# Side-chain replacements in a nanobody against a desulfoferrodoxin family protein

The target, a desulfoferrodoxin family protein from Bacillota (possibly one domain of it): MPTKAADEEKLDVSQIENDWFITSDHPMTKEHYISFIAFATGEQVLVIKQYPEWALQTRIPKRKHGMLLWYCTKHGLFYQLI

The starting binder, a 120-residue nanobody: QVQLVESGGGLVQAGGSLRLSCAASGSFDIIFTMGWYRQAPGKQREVVATSFISGRTNYADSVKGRFTISRDNDKNTVDLQMNNLKPEDTADYYCRAAVLYPSRRGAYYWGQGTQVTVSS

Structure prediction before any mutation:
Amino acid sequence: MPTKAADEEKLDVSQIENDWFITSDHPMTKEHYISFIAFATGEQVLVIKQYPEWALQTRIPKRKHGMLLWYCTKHGLFYQLI
Amino acid sequence: QVQLVESGGGLVQAGGSLRLSCAASGSFDIIFTMGWYRQAPGKQREVVATSFISGRTNYADSVKGRFTISRDNDKNTVDLQMNNLKPEDTADYYCRAAVLYPSRRGAYYWGQGTQVTVSS
Repeated sequence: MPTKAADEEKLDVSQIENDWFITSDHPMTKEHYISFIAFATGEQVLVIKQYPEWALQTRIPKRKHGMLLWYCTKHGLFYQLI
Repeated sequence: QVQLVESGGGLVQAGGSLRLSCAASGSFDIIFTMGWYRQAPGKQREVVATSFISGRTNYADSVKGRFTISRDNDKNTVDLQMNNLKPEDTADYYCRAAVLYPSRRGAYYWGQGTQVTVSS
């Protein structure tokens, strides 16, 4: 059901201290935005709301493996492995 | 709290090159994304190129292979090298920065724009 993100669609993931720092150039307007980001590991799922008109960004605790999911209000659910 | 100043726009013949520059100044801890957007008359503003804090870059399909974004974190600048320009590249070009402060949410800041006109 979720769509695998192409390279250009992937969220940017970088390390800051002991966290993954996540950002994107995806639109964040009232009409077209990413409404949440989820980080799923073998034991836990962390869901963080994102808001239109604000920069898309968040920090999550660094884990070695996991699936990053996000929902675009126009194009649906996407995923990438990190 | 952040100002972005673009420069380097102008008039150029098709096939030519221009280099845009954007300098960020003001009060900030981290600029995690800098990018270039453009808006042609009668069209919506679109992303042209993005430089992420990770070092990754993204480009619009229409400019791949012709435009190169580069970022200098020491100077807080982002440049856009535009080669093999086409009349379709004519637009106002805007710099955008996504800025994070440790104690608050991130915000987008925009420059005032610089005009690029490509004549045939």

The site on the target includes helical D7 and E8, strand residues D12, S14, F21, T23 and Q57, and loops carrying K10, S24, D25 and E53 to L56. The binder's CDR1 starts against F21, T23 and Q57, its CDR2 faces the acidic E8, D12 and D25, and its CDR3 reaches the W54 loop. Numbering is sequential along each chain, not by an antibody scheme.

Structures and outcomes alike are computed, not measured, with each effect drawn from comparing predicted complexes. Each step makes replacements in the reference, the best design so far, beginning with the starting binder.

## Step 1: G106S

The binder's G106, in CDR3, only grazes target A55 and Q57. Would the binder be expected to bind better or worse after G106S?

Prediction: Better. S106 rests against A55 and hydrogen-bonds to its backbone, although binder Y108 loses a hydrogen bond to the backbone of target L56. A small hydroxyl probably suits the exposed backbone of this loop. The variant becomes the reference.

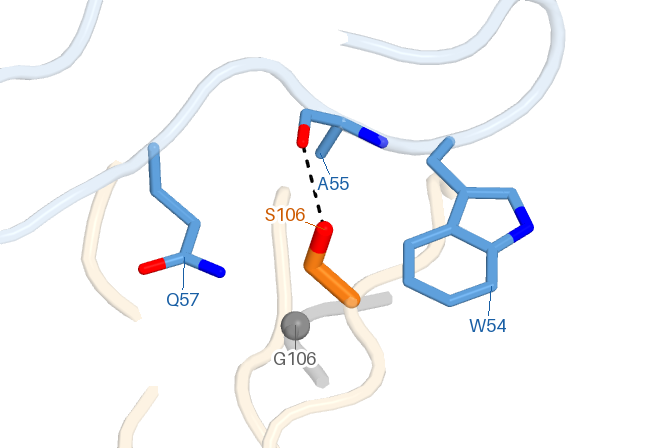
G106S beside target W54, A55 and Q57, with the old side chain gray, the new one orange and target residues blue. Here and below, any dashes link polar atoms that lie close in one sampled model; some don't hold up in repeat predictions, and the text doesn't count them.

## Step 2: L100F

Also in CDR3, L100 lies against target Q57. Say we engineered L100F into the binder: gain, loss, or no real change in predicted binding?

Prediction: Loss. The variant has no reliable modelled pose, so its contacts are unknown. A rigid ring may fit here less easily than leucine. L100 stays.

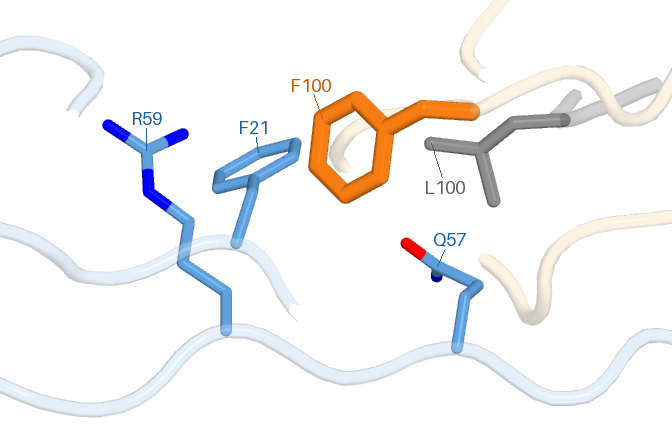
L100F with target F21, Q57 and R59.

## Step 3: F52H

The binder's F52, in CDR2, presses against target D12, S24 and D25. Is the F52H variant predicted to bind the target more strongly?

Prediction: No, it appears to bind far more weakly, and its placement is uncertain. Despite the acids nearby, this spot may need a nonpolar surface, which the smaller, polar histidine ring supplies poorly. F52 stays.

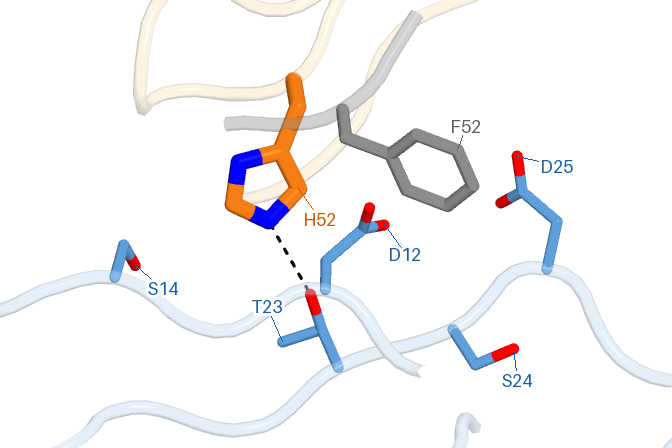
F52H among target D12, S14, T23, S24 and D25.

## Step 4: F52K

Lysine puts a positive charge where the binder's F52 meets target D12, S24 and D25. In the model, is complex formation favoured or disfavoured by F52K?

Prediction: Strongly disfavoured, again without a dependable pose. Any attraction to the aspartates apparently fails to make up for lost nonpolar packing. The reference is unchanged.

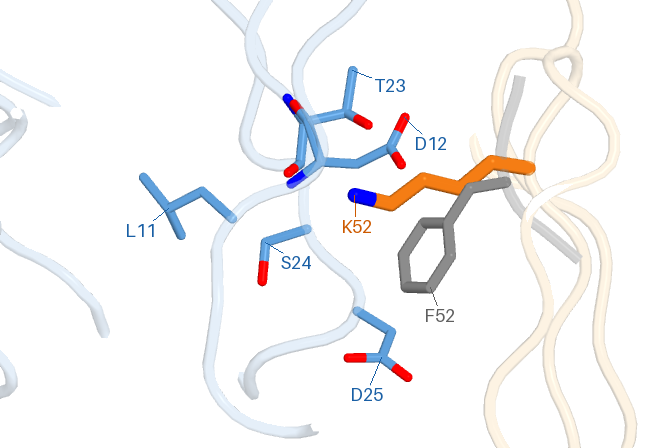
F52K, laid onto the reference's pose, with target L11, D12, T23, S24 and D25.

## Step 5: A107L

The binder's A107, in CDR3, only brushes target A55. Would predicted binding be better or worse after A107L?

Prediction: Better. L107 itself still hardly meets A55, but its neighbour S106 gains a backbone-to-backbone hydrogen bond with A55 and settles against target Q57. The benefit may be indirect, arising from the shape of CDR3. A107L is carried forward.

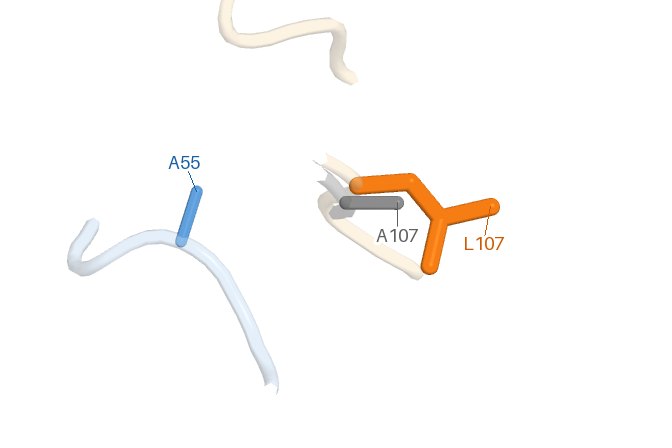
A107L near target A55.

## Step 6: R56Y + A98V

In CDR2, R56 forms a salt bridge with target D12 and a hydrogen bond to the backbone of target K10. In CDR3, A98 just grazes target A55. Say we engineered R56Y + A98V into the binder: a computed gain, loss, or no real change?

Prediction: A large loss, with no trustworthy pose. Removing arginine beside an acidic patch could be costly, or valine could crowd CDR3, but the effects cannot be separated. Neither replacement is kept.

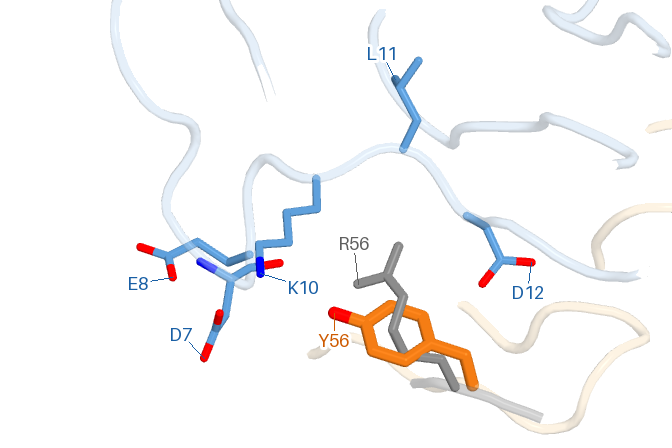
R56Y, laid onto the reference's pose, with target D7, E8, K10, L11 and D12.

## Step 7: T50N

The binder's T50, in CDR2, sits against target D25 and hydrogen-bonds to it. Is the T50N variant predicted to bind more strongly?

Prediction: No, it appears to bind more weakly. N50 keeps both interactions with D25, so the local contacts offer no explanation. Binder R56 loses its salt bridge to target D12, though that need not be the cause. T50 stays.

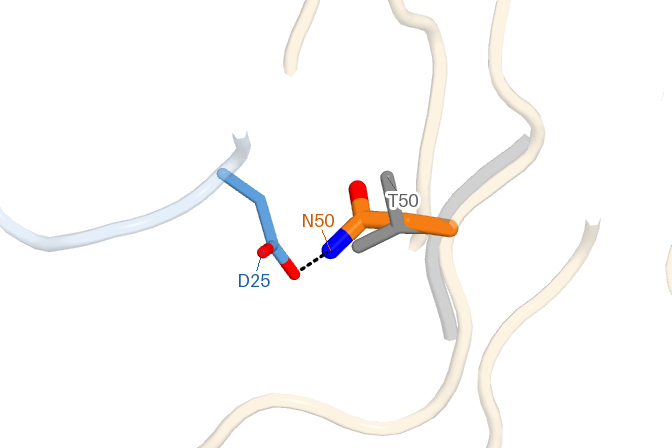
T50N beside target D25.

## Step 8: N58K

The binder's N58, in CDR2, hydrogen-bonds to the backbone of target E8. Is modelled complex formation favoured or disfavoured by N58K?

Prediction: Favoured. K58 keeps that bond, lies along E8 and adds a salt bridge to target D25. A long, positive side chain plausibly suits the space between these acids. The gain comes even though binder R56 loses its salt bridge to target D12. This is the new reference.

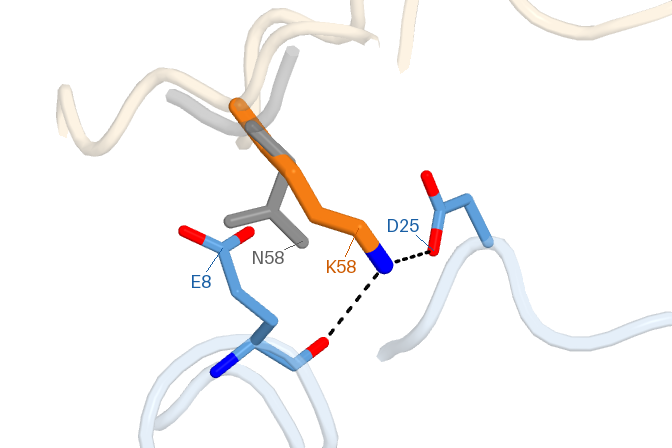
N58K with target E8 and D25.

## Step 9: F52H + R105L

The binder's F52 covers target D12, S24 and D25, while R105, in CDR3, leans on target W54. Would the binder be expected to bind better or worse after F52H + R105L?

Prediction: Much worse, apparently. H52 still touches D12 and hydrogen-bonds to target T23, but leaves S24 and D25. L105 remains against W54. Binder R56 and R96 gain salt bridges, while F32, T50 and I53 lose packing contacts. F52H alone was very damaging in step 3 and is the likely culprit, leaving the effect of R105L unknown. Both are dropped.

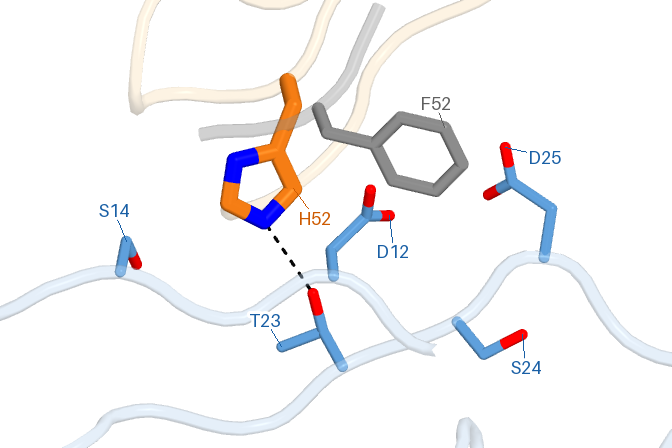
F52H in the double variant, with target D12, S14, T23, S24 and D25.

## Step 10: F52L

Leucine offers a nonaromatic hydrocarbon where the binder's F52 contacts target D12, S24 and D25. Say we engineered F52L: gain, loss, or no real change in predicted binding?

Prediction: No real change. L52 gives up S24 but holds D12 and D25, and binder I30 gains contact with target F21. Set beside histidine and lysine, this suggests that nonpolar character matters more than aromaticity. The reference keeps F52.

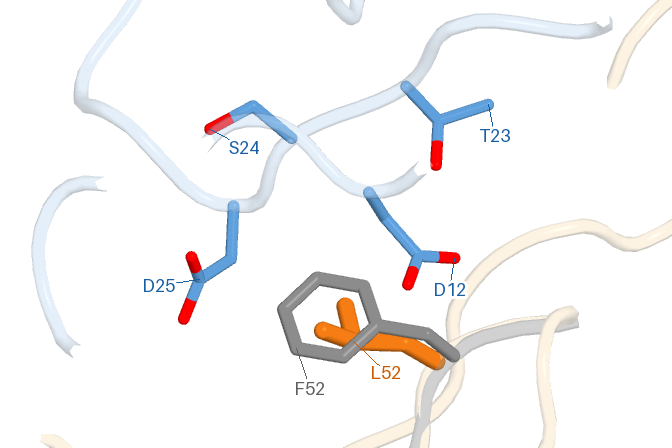
F52L with target D12, T23, S24 and D25.

## Step 11: T50N

The binder's T50 still touches and hydrogen-bonds to target D25, which now also pairs with binder K58. In this setting, is the T50N variant predicted to bind more strongly?

Prediction: No, it appears comparable. N50 keeps the hydrogen bond but loses the packing. The penalty of step 7 is absent, perhaps because K58 now helps hold D25. T50 is retained.

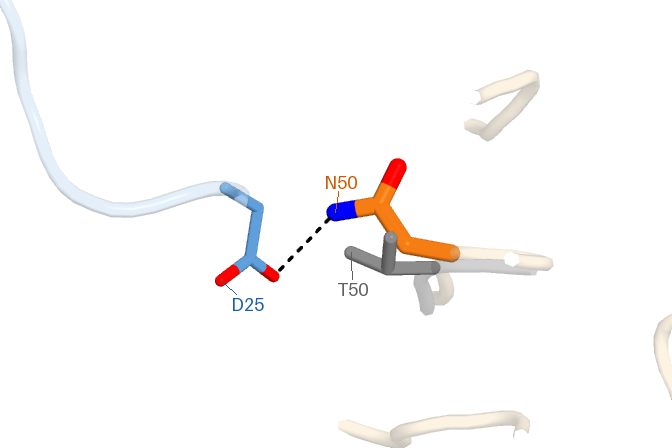
T50N next to target D25.

## Step 12: T33I + Y101L

The binder's T33, in CDR1, scarcely reaches target T23, and Y101, in CDR3, has no lasting contact with the target. In the model, is complex formation favoured or disfavoured by T33I + Y101L?

Prediction: Favoured. I33 nestles against target S24 and D25, while L101 stays clear of the target. Binder I30 gains contact with target F21, though T50 loses its hydrogen bond to D25 and L100 its packing against Q57. Added nonpolar cover on the S24 loop is a plausible reason, but neither replacement is tested alone. Both enter the reference.

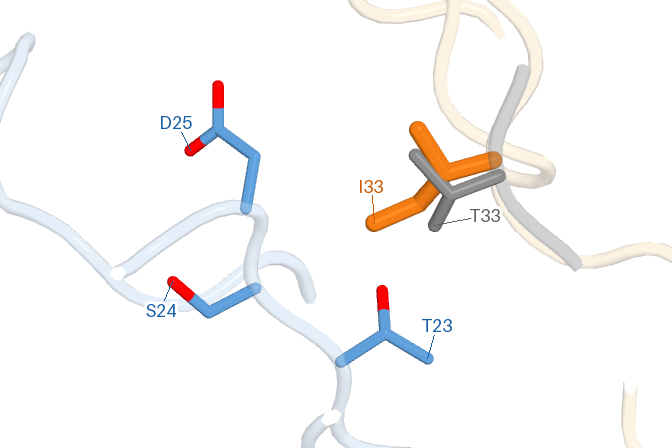
T33I with target T23, S24 and D25.

## Step 13: F52Y

Tyrosine adds a hydroxyl to the binder's F52 ring, which rests on target D12, S24 and D25. Would predicted binding be better or worse after F52Y?

Prediction: Worse, apparently. Y52 touches the same residues, so the contacts do not explain the loss. Burying a hydroxyl with no new hydrogen bond may be the cost, in line with the other polar replacements here. F52 stays.

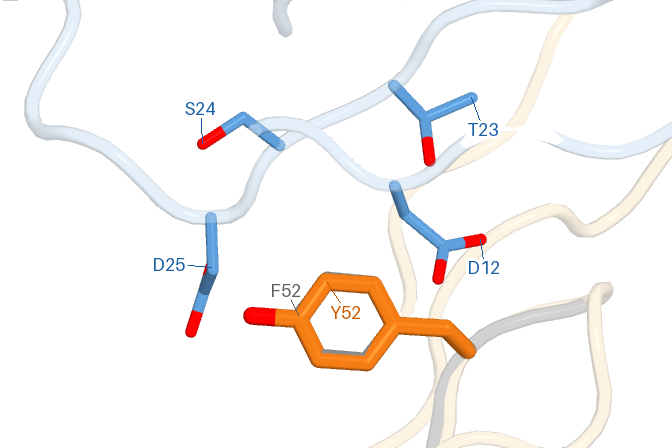
F52Y with target D12, T23, S24 and D25.

## Step 14: L107V

The binder's L107 only skims target E53 and A55. Say we engineered L107V: gain, loss, or no real change in modelled binding?

Prediction: No real change. V107 likewise just brushes A55. Either branched hydrocarbon seems adequate, consistent with an indirect role for this position. The reference keeps L107.

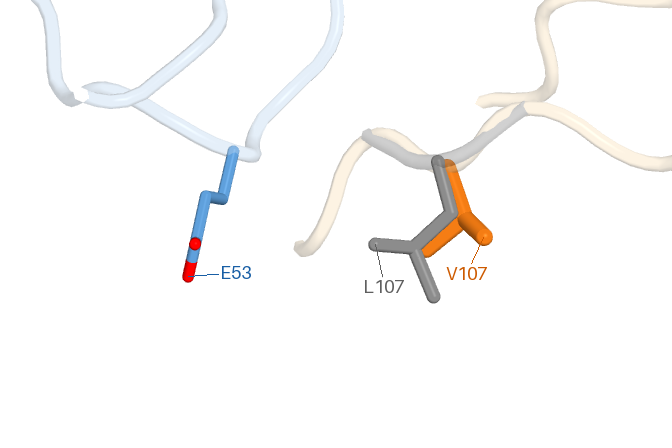
L107V near target E53.

## Step 15: L100F

In the current reference, the binder's L100 makes only glancing contact with target Q57. Is the L100F variant predicted to bind more strongly here?

Prediction: No, it appears to bind more weakly, as in step 2. F100 lies against Q57. Binder S106 now hydrogen-bonds to Q57 instead of packing against it, and loses its side-chain bond to the backbone of target A55. The ring may disturb a more useful arrangement nearby. L100 stays.

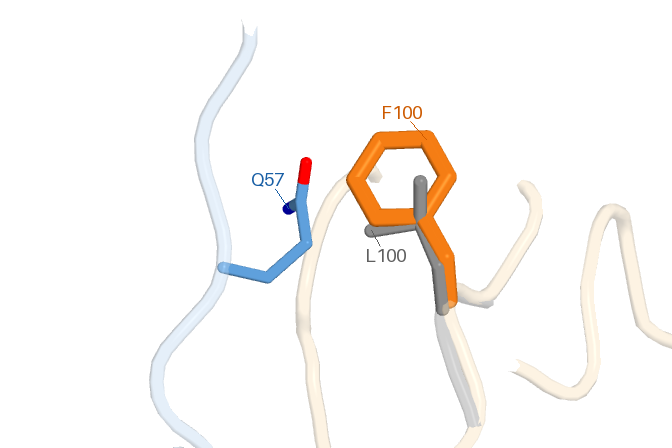
L100F beside target Q57.

## Step 16: S54T

The binder's S54, in CDR2, hydrogen-bonds to target D12. Is modelled complex formation favoured or disfavoured by S54T?

Prediction: Strongly disfavoured. T54 keeps the bond and presses on D12 and target S14, and binder R56 regains its salt bridge to D12. These contacts do not account for the loss, though the extra methyl may crowd the target strand or strain CDR2. S54 stays.

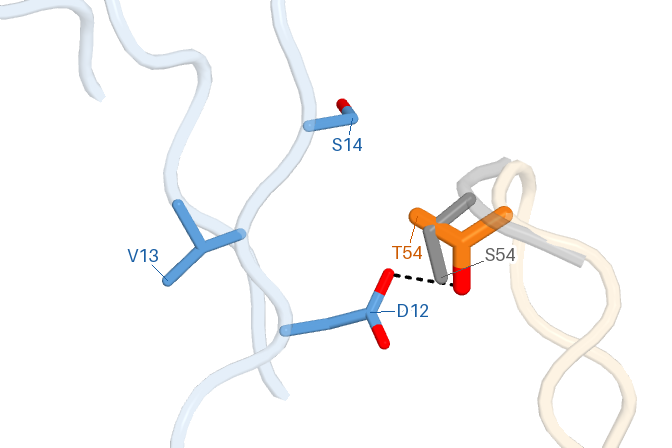
S54T with target D12, V13 and S14.

## Step 17: S106N

The binder's S106 lies against target A55 and Q57, and bonds to the A55 backbone through both its own backbone and its hydroxyl. Would the binder be expected to bind better or worse after S106N?

Prediction: Worse. N106 keeps the packing and the backbone pairing but loses the side-chain hydrogen bond, while binder T50 regains its bond to target D25. Serine seems to have the reach that glycine lacks and asparagine overshoots. S106 stays.

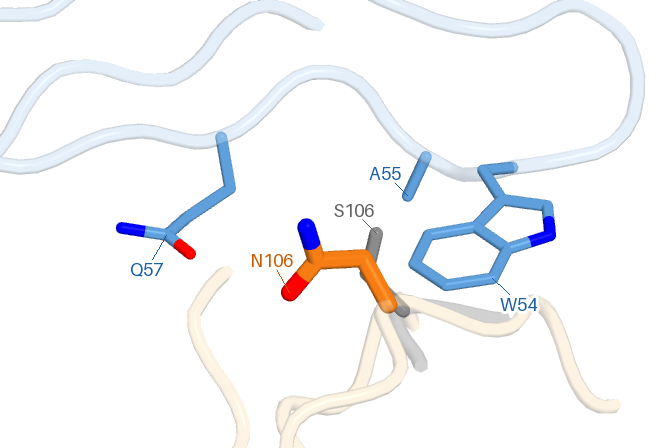
S106N with target W54, A55 and Q57.

## The resulting design

The best design is the reference from step 12, carrying T33I + N58K + Y101L + G106S + A107L. It is predicted to bind far better than the starting binder, and its interface is modelled with confidence.

Its sequence: QVQLVESGGGLVQAGGSLRLSCAASGSFDIIFIMGWYRQAPGKQREVVATSFISGRTKYADSVKGRFTISRDNDKNTVDLQMNNLKPEDTADYYCRAAVLLPSRRSLYYWGQGTQVTVSS

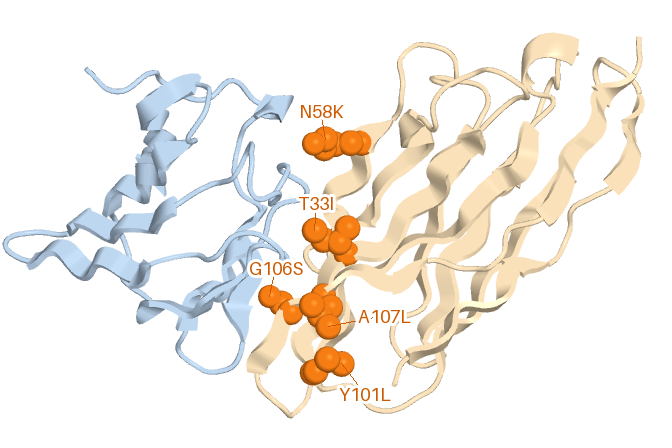
The final complex, with the target pale blue, the binder pale orange and side chains that differ from the start as orange spheres.

## What this target wants from a binder

The predictions favour a nonpolar core. Binder position 52 needs phenylalanine or leucine against target D12 and D25. Beside it, I33 covers target S24 and D25, although its benefit is seen only together with Y101L. Binder I30, F32 and I53, never varied, gather on target F21.

Around this core, the models favour well-placed polar groups: serine at binder 54 for target D12, and lysine at 58 for target D25. Binder R56 bonds to the backbone of target D7 and K10, but is never tested alone.

In CDR3, the predictions favour serine at 106 to grip the backbone of target A55, with leucine or valine at 107. Binder R105 and Y108 rest on target W54 and A55 respectively.

The replacements to avoid, by these predictions, are histidine, lysine or tyrosine at 52, threonine at 54, phenylalanine at 100, asparagine at 106, and the pair R56Y + A98V. Asparagine at 50 is neutral at best. Added contacts alone are a poor guide, since several variants gain them and are still predicted to bind more weakly.